Researcher: The target is a bacterial nucleotidyltransferase domain-containing protein: MIEKPIEISPEEIRAVADQIARKFNPQRIILFGSYARGNSHPSSDVDLLVILEENANELDIEIKVILSVAHKFPMDILVRSPREIEKRLQMGDPFIRDIIEQGVVLYERPGE

The starting minibinder is: SLEEALYVFLKLRYEAEDRGIFAKLAPLIEERRVGGRRVPVLYVRISYPYISPEVERRELEEVRREFEEASRALAEKLRRARQ

Predicted complex (target, then binder):
Amino acid sequence: MIEKPIEISPEEIRAVADQIARKFNPQRIILFGSYARGNSHPSSDVDLLVILEENANELDIEIKVILSVAHKFPMDILVRSPREIEKRLQMGDPFIRDIIEQGVVLYERPGE
Amino acid sequence: SLEEALYVFLKLRYEAEDRGIFAKLAPLIEERRVGGRRVPVLYVRISYPYISPEVERRELEEVRREFEEASRALAEKLRRARQ
Repeated sequence: MIEKPIEISPEEIRAVADQIARKFNPQRIILFGSYARGNSHPSSDVDLLVILEENANELDIEIKVILSVAHKFPMDILVRSPREIEKRLQMGDPFIRDIIEQGVVLYERPGE
Repeated sequence: SLEEALYVFLKLRYEAEDRGIFAKLAPLIEERRVGGRRVPVLYVRISYPYISPEVERRELEEVRREFEEASRALAEKLRRARQ
């Protein structure tokens, strides 16, 4: 357990998103959950969806993304390909739909 | 290893999603001094922000048990690493 829960500032969240963007060049990074809704508190986790074109192994890419930032503060990071996101939306996945429709875009690759 | 530990949790999350159970994982890696050594410690906080209505309680309990077992195995590995 983290010894002292601290509410994470918008600057810290943006810095993480920028770090991921530089290393992985994702299509988009979306903030969701309590921080996106503006009802976060010190024990809230930061929730990020990273939309990133996959090569072969999504779990390997997700591990690399998590390890690149995991030691700063606790974050829920989902890494999904654009194709996987589209598939889930077409199937009516309410969890993915809520993130896409209600989330705050922190990073979007130019030309999107 | 740290990568192996994360792989276990992430695989369980993907499998739970196929069952309609969406797990939130919040891993944090810290270095701690254990007996004068600097040891990386992985903390994983797990919650379930969405569970599809058709999921039976037995299935949810099974998913929860799988995550708890993974957490317990991780804690045991960290404890043994001190030795």

Modeller: All structures and outcomes here are computed, not measured in experiments.

Researcher: What happens to binding when the binder carries E3F/Y14F?

Modeller: It probably stays level, so the starting design stands. In the binder's first helix, Phe3 keeps contact with target Ile63 and trades Leu67 for Asp60. Phe14 lacks tyrosine's hydroxyl and loses the hydrogen bonds to target Glu62, Arg80 and the Val79 backbone, at no evident net cost.

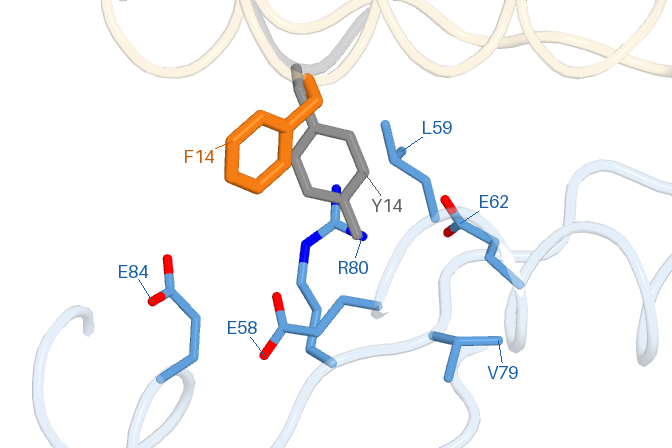
Y14F, with the old side chain gray, the new one orange, and target residues including Glu62, Val79 and Arg80 blue. Each close-up shows one of several predicted models, with close polar atoms joined by dashes; the description keeps to bonds found in a majority of the models.

Researcher: Does Y14R/F22W make the association less stable?

Modeller: No, it is predicted to become more stable, and this becomes the best design so far. Where Tyr14 offered hydrogen bonds, Arg14 forms salt bridges with target Glu58, Glu62 and Glu84, despite the nearby positive Arg80. In the binder's loop, Trp22 keeps phenylalanine's contacts with target Asp93 and Phe95, reaches Leu78, Arg88 and Ile96, and hydrogen-bonds to Asp93. Either the charge match or the larger ring could be responsible.

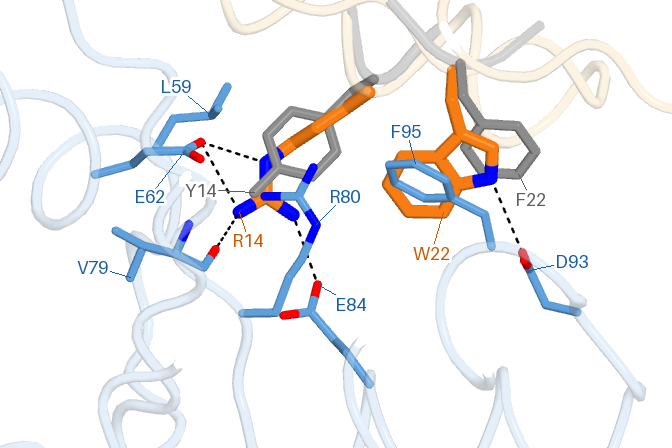
Y14R/F22W with target residues including Glu62, Glu84, Asp93 and Phe95.

Researcher: Can you tell me how binding shifts, if at all, with P27G/V34E?

Modeller: It isn't predicted to shift, and neither mutation is kept. In the binder's first strand, Pro27 rests against target Ile66, whereas glycine only grazes Pro74. Binder position 34 has no lasting contact either way.

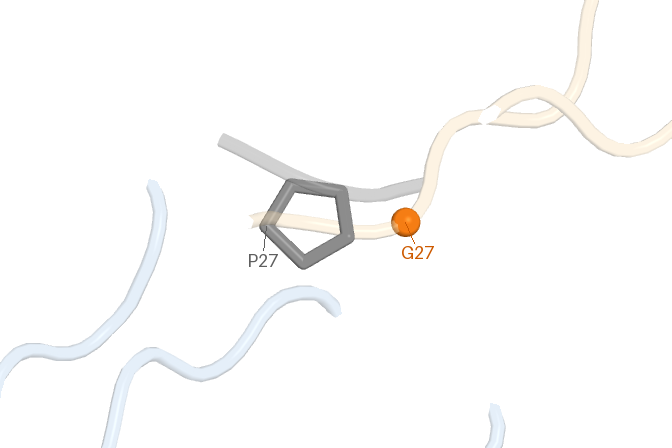
P27G, with the old binder laid onto the new pose and no target residue close enough to draw.

Researcher: What happens to binding with L25D?

Modeller: It probably deteriorates sharply, so leucine stays. Binder Leu25, in the first strand, makes a backbone hydrogen bond to target Asp76. The mutant cannot be placed reliably, so its contacts are unknown. Repulsion from the target's nearby aspartates is one plausible cause.

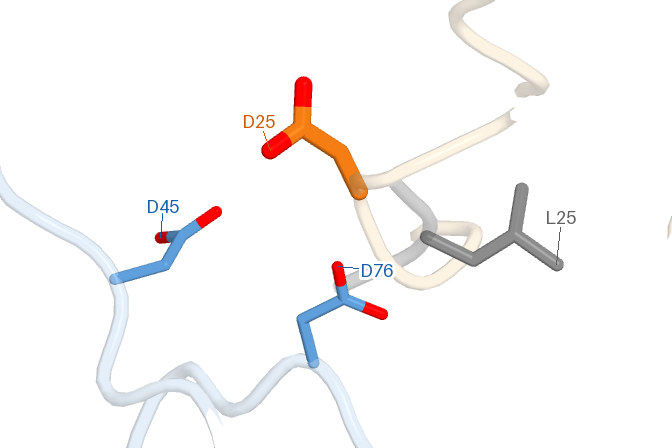
L25D with target Asp45 and Asp76.

Researcher: Does E3N make the association less stable?

Modeller: No, predicted stability is about the same, and Glu3 stays. That helix residue lies against target Ile63 and Leu67, while the shorter asparagine reaches only Ile63. Its charge seems unimportant beside this hydrophobic surface.

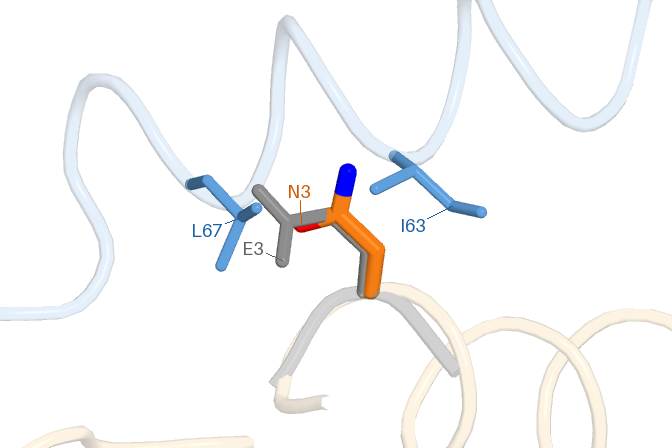
E3N with target Ile63 and Leu67.

Researcher: How does binding shift, if at all, with K24R/L28E?

Modeller: No shift is predicted, and the pair is set aside. In the first strand, Arg24 preserves lysine's salt bridge with target Asp47. Glu28 keeps leucine's contact with target Pro74 but loses His71 and Phe73, and binder Ile29 loses its backbone hydrogen bond to target Ala70. That stretch appears forgiving.

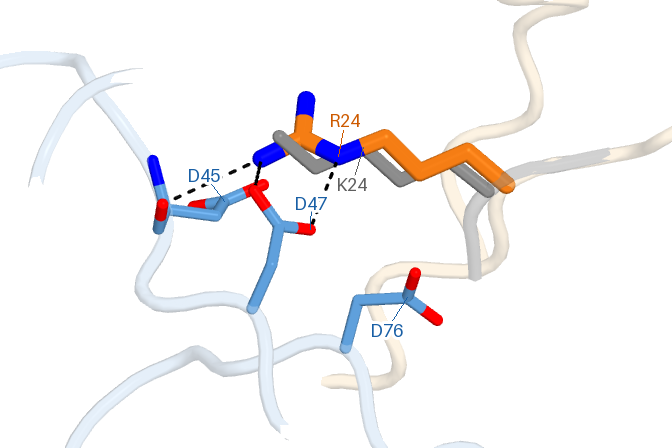
K24R with target Asp45, Asp47 and Asp76.

Researcher: What happens when the binder carries R13I/E30D?

Modeller: Binding probably deteriorates, and both are dropped. From the first helix, Arg13 forms salt bridges with target Glu62 and Asp76 and hydrogen-bonds to the Ile77 backbone. Isoleucine can do none of this and merely brushes target Arg80. Binder position 30 has no steady contact before or after, so losing arginine is the likelier cause, though it is not isolated.

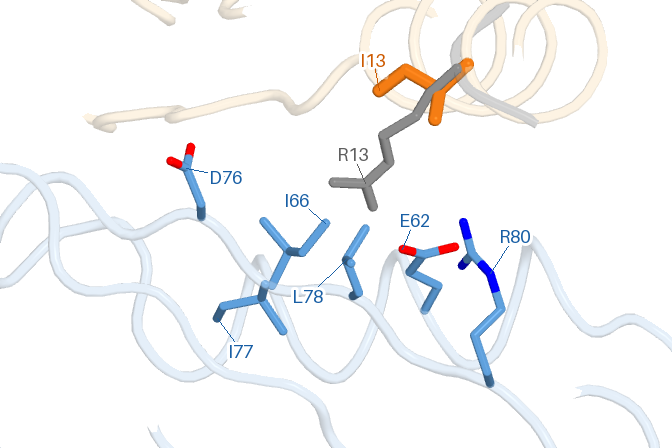
R13I with target residues including Glu62, Asp76 and Ile77.

Researcher: Does R13M/I29Y make the association less stable?

Modeller: Yes, it is predicted to be less stable, so neither is kept. Met13 is long and flexible but uncharged, and only skims target Leu78 in place of arginine's polar network. On the binder's strand, Tyr29 loses isoleucine's contact and backbone hydrogen bond with target Ala70. Both losses may contribute.

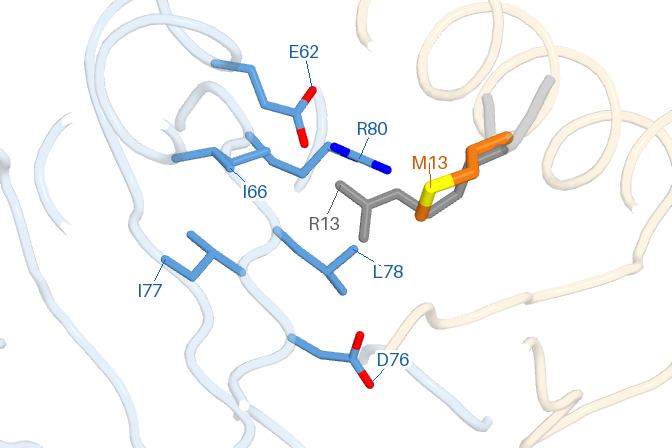
R13M with target residues including Glu62, Asp76 and Leu78.

Researcher: Can you tell me how binding shifts with L10Y/A26Y?

Modeller: The predicted shift is downward, and the pair is dropped. In the helix, Leu10 nestles against target Glu62, Ile63 and Ile66, while tyrosine retains only Ile66. In the strand, Tyr26 adds target Asp76 to alanine's contacts, but binder Ile29 loses its hold on target Ala70. One or both rings may be too bulky to let helix and strand settle together.

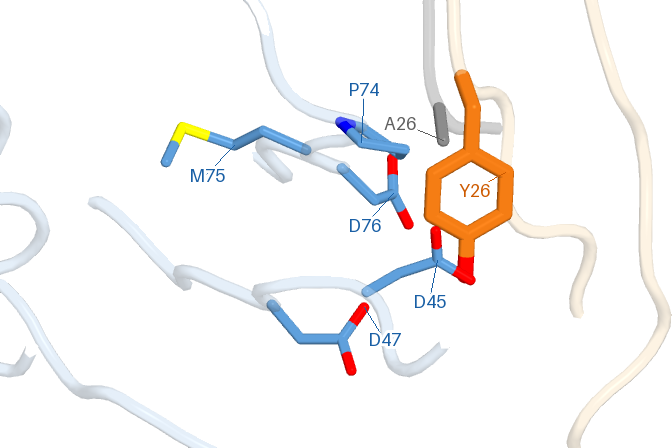
A26Y with target residues including Asp45, Pro74, Met75 and Asp76.

Researcher: What happens to binding with R13Y/L28Q?

Modeller: It probably deteriorates greatly, so neither is carried forward. Tyr13 touches target Leu78 but replaces none of arginine's salt bridges, and binder Trp22 loses contact with that leucine. Gln28 gives up target His71 and Phe73. Since Glu28 was tolerated with the same losses, position 13 is the stronger suspect.

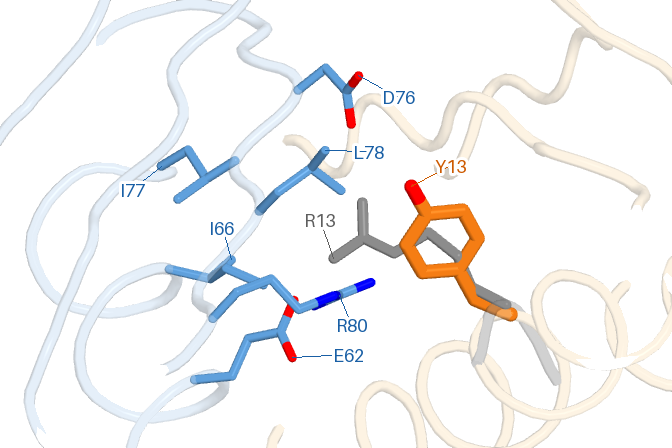
R13Y with target residues including Glu62, Asp76 and Leu78.

Researcher: Does K11I/K24Y make the association less stable?

Modeller: Yes, modelled stability falls, and both lysines stay. In the helix, Lys11 leans on target Leu59, which isoleucine hardly reaches. Tyr24 gains contacts with target Phe32 and Phe95 but forfeits the Asp47 salt bridge. A positive charge may suit this acidic patch better than a ring, although the mutations are not separated.

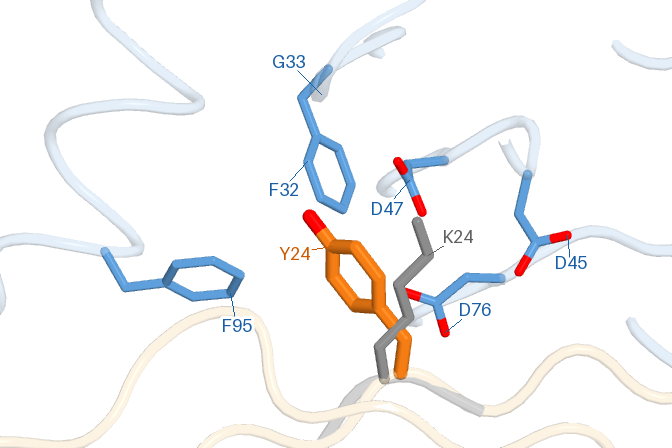
K24Y with target residues including Phe32, Asp47, Asp76 and Phe95.

Researcher: How does binding shift, if at all, with P27I?

Modeller: It is predicted to shift strongly upward, making this the best design so far. Ile27 keeps the contact with target Ile66 and adds a backbone-to-backbone hydrogen bond with Met75. Binder Lys24 also gains a salt bridge with target Asp45. Proline lacks the backbone NH used in strand pairing, but glycine has one and brought no gain alongside V34E. The benefit therefore probably also needs isoleucine's strand-favoring, hydrophobic side chain.

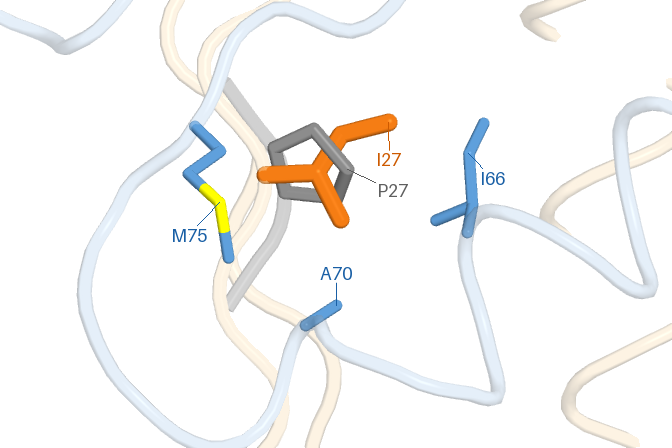
P27I with target Ile66, Ala70 and Met75.

Researcher: What happens when the binder carries L78Q/R82L?

Modeller: Binding probably improves, and this becomes the best design so far. Both positions lie in the binder's second helix, with no steady target contact before or after, so the contacts don't explain the gain.

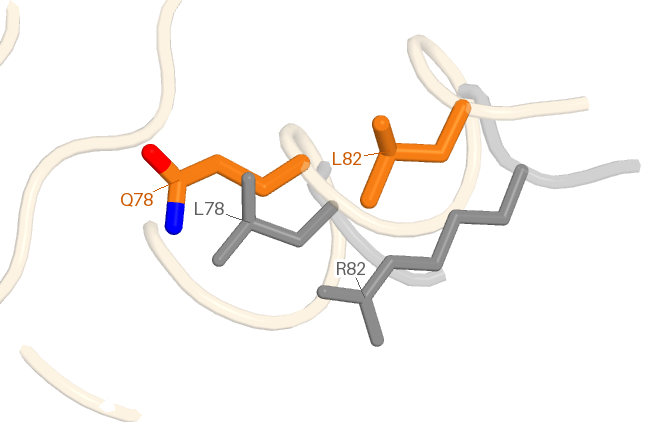
L78Q/R82L, with no target residue close enough to draw.

Researcher: Does L28R make the association less stable?

Modeller: No, computed stability is about the same, and Leu28 stays. Arginine keeps target Phe73 and Pro74 and exchanges His71 for Lys72. Its long hydrocarbon stem may stand in for leucine.

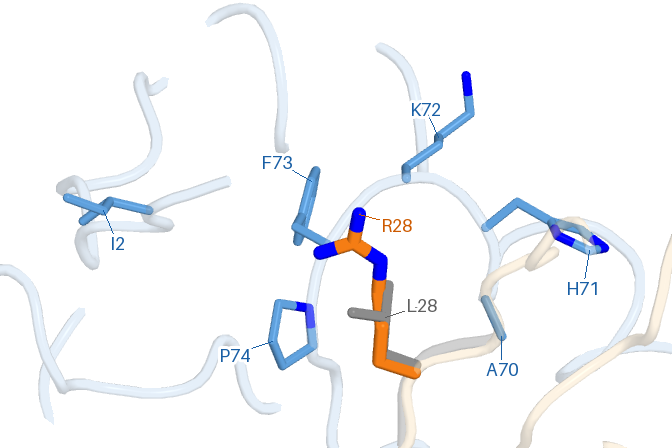
L28R with target residues including His71, Lys72, Phe73 and Pro74.

Researcher: Can you tell me how binding shifts with R14Y/K24R?

Modeller: It isn't expected to shift, and neither is kept. Tyr14 gives up arginine's salt bridges and only grazes target Glu58 and Arg80. Arg24 keeps the bridge to target Asp47 but not Asp45. Arg14 thus looks dispensable here, hinting that Trp22 mattered more when those two arrived together, though no design isolates it.

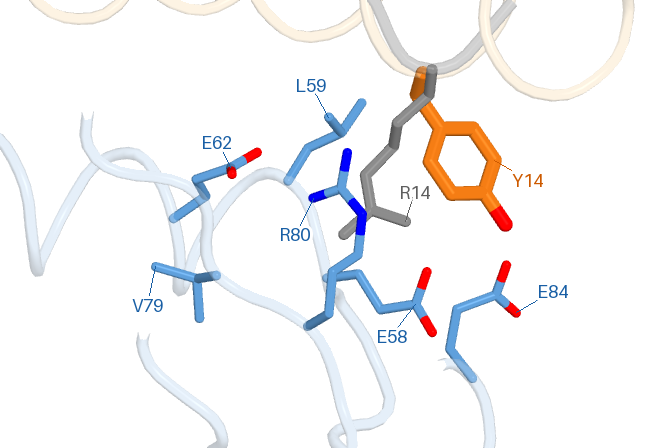
R14Y with target residues including Glu58, Glu62, Arg80 and Glu84.

Researcher: What happens to binding with D18T/L25V?

Modeller: It probably stays level, so the best design so far is unchanged. In the first helix, Thr18 loses aspartate's salt bridge with target Arg88, apparently at little cost. Val25 retains the backbone hydrogen bond to target Asp76, as suits an aliphatic residue comfortable in strands.

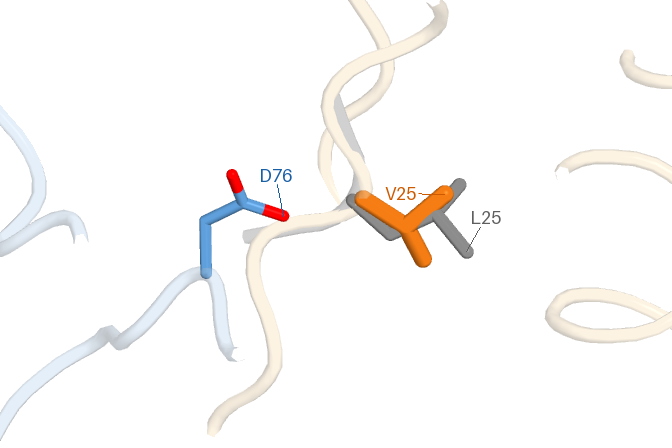
L25V with target Asp76.

Researcher: Does E17Q/L28Y make the association less stable?

Modeller: No, predicted stability is much the same, and the pair is set aside. In the helix, Gln17 replaces glutamate's salt bridge to target Arg80 with hydrogen bonds to Arg80 and Glu84, which may compensate. Tyr28 covers target His71, Phe73 and Pro74 as leucine does.

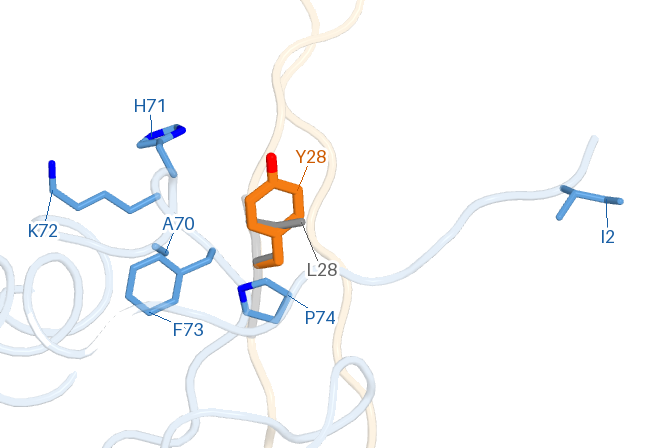
L28Y with target residues including His71, Phe73 and Pro74.

Researcher: How does binding shift, if at all, with Y50F?

Modeller: No shift is predicted, and Tyr50 stays. From this binder loop, either ring sits against target Pro94 and Phe95, so the hydroxyl seems unnecessary.

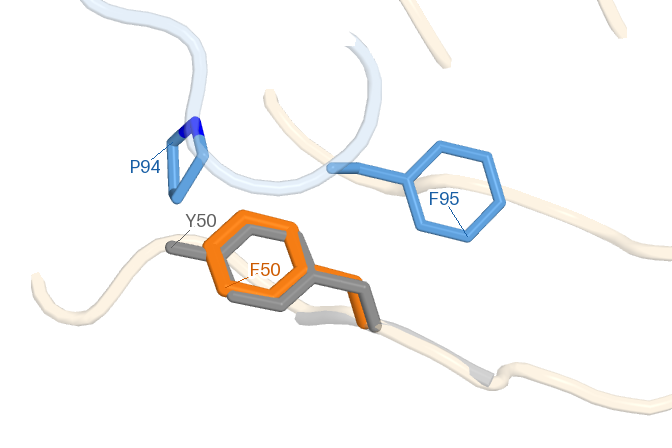
Y50F with target Pro94 and Phe95.

Researcher: What happens when the binder carries L25Y/Y43F?

Modeller: Binding probably deteriorates, and both are dropped. Tyr25 keeps the backbone hydrogen bond to target Asp76, but neighboring binder Lys24 loses its salt bridge with target Asp45. In the second strand, Phe43 touches target Met1, where tyrosine had no steady contact. A bulky ring at 25 may disturb the first strand, but either mutation could be responsible.

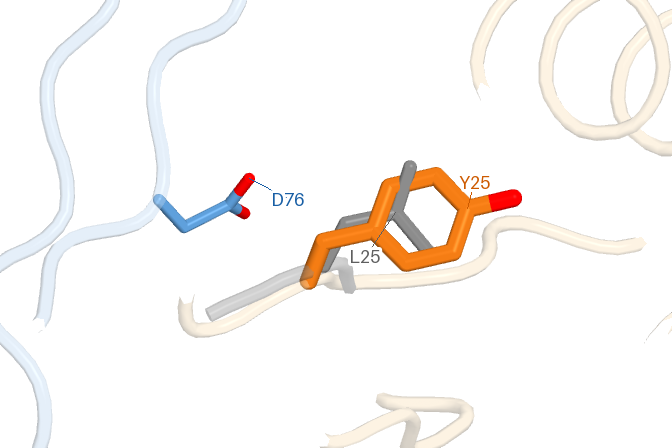
L25Y with target Asp76.

Researcher: Which design is best overall?

Modeller: The one carrying Y14R/F22W/P27I/L78Q/R82L. It is predicted to bind far better than the start, with a confidently modelled interface. Its sequence is: SLEEALYVFLKLRREAEDRGIWAKLAILIEERRVGGRRVPVLYVRISYPYISPEVERRELEEVRREFEEASRALAEKQRRALQ

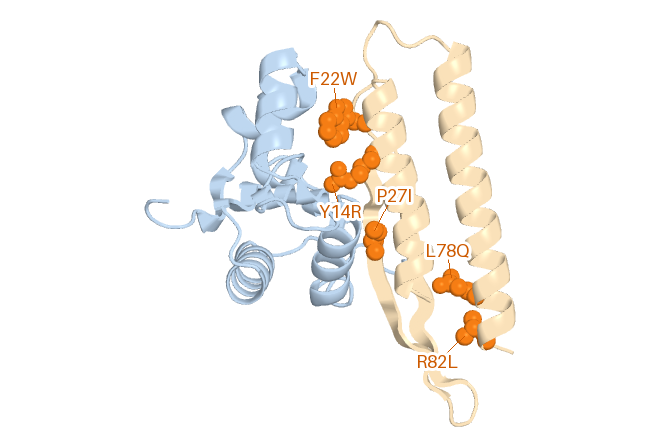
The whole final complex, with the target pale blue, the binder pale orange, and side chains that differ from the start as orange spheres.

Researcher: What does this target want from a binder?

Modeller: The predictions favor a helix and a strand working side by side. On the helix, they favor Arg13, linking target Glu62 and Asp76, and probably Leu10 against target Ile63 and Ile66. Every design replacing Arg13 fares worse, though each carries a second mutation.

On the strand, the clearest preference is isoleucine at 27, which pairs with the target's Met75 backbone while touching Ile66. The predictions also favor lysine or arginine at 24, facing target Asp47, and leucine or valine at 25. In the loop, tryptophan at 22 appears to suit the surface around target Phe95. Binder Gln78 and Leu82 are favored as a pair, for unexplained reasons.

Binder positions 3, 14, 17, 18 and 28 allow some variety, and 50 accepts either ring tried. The predictions argue against aspartate at 25, proline or glycine at 27 and uncharged replacements at 13, and more tentatively against tyrosine at 10, 24, 25 or 26.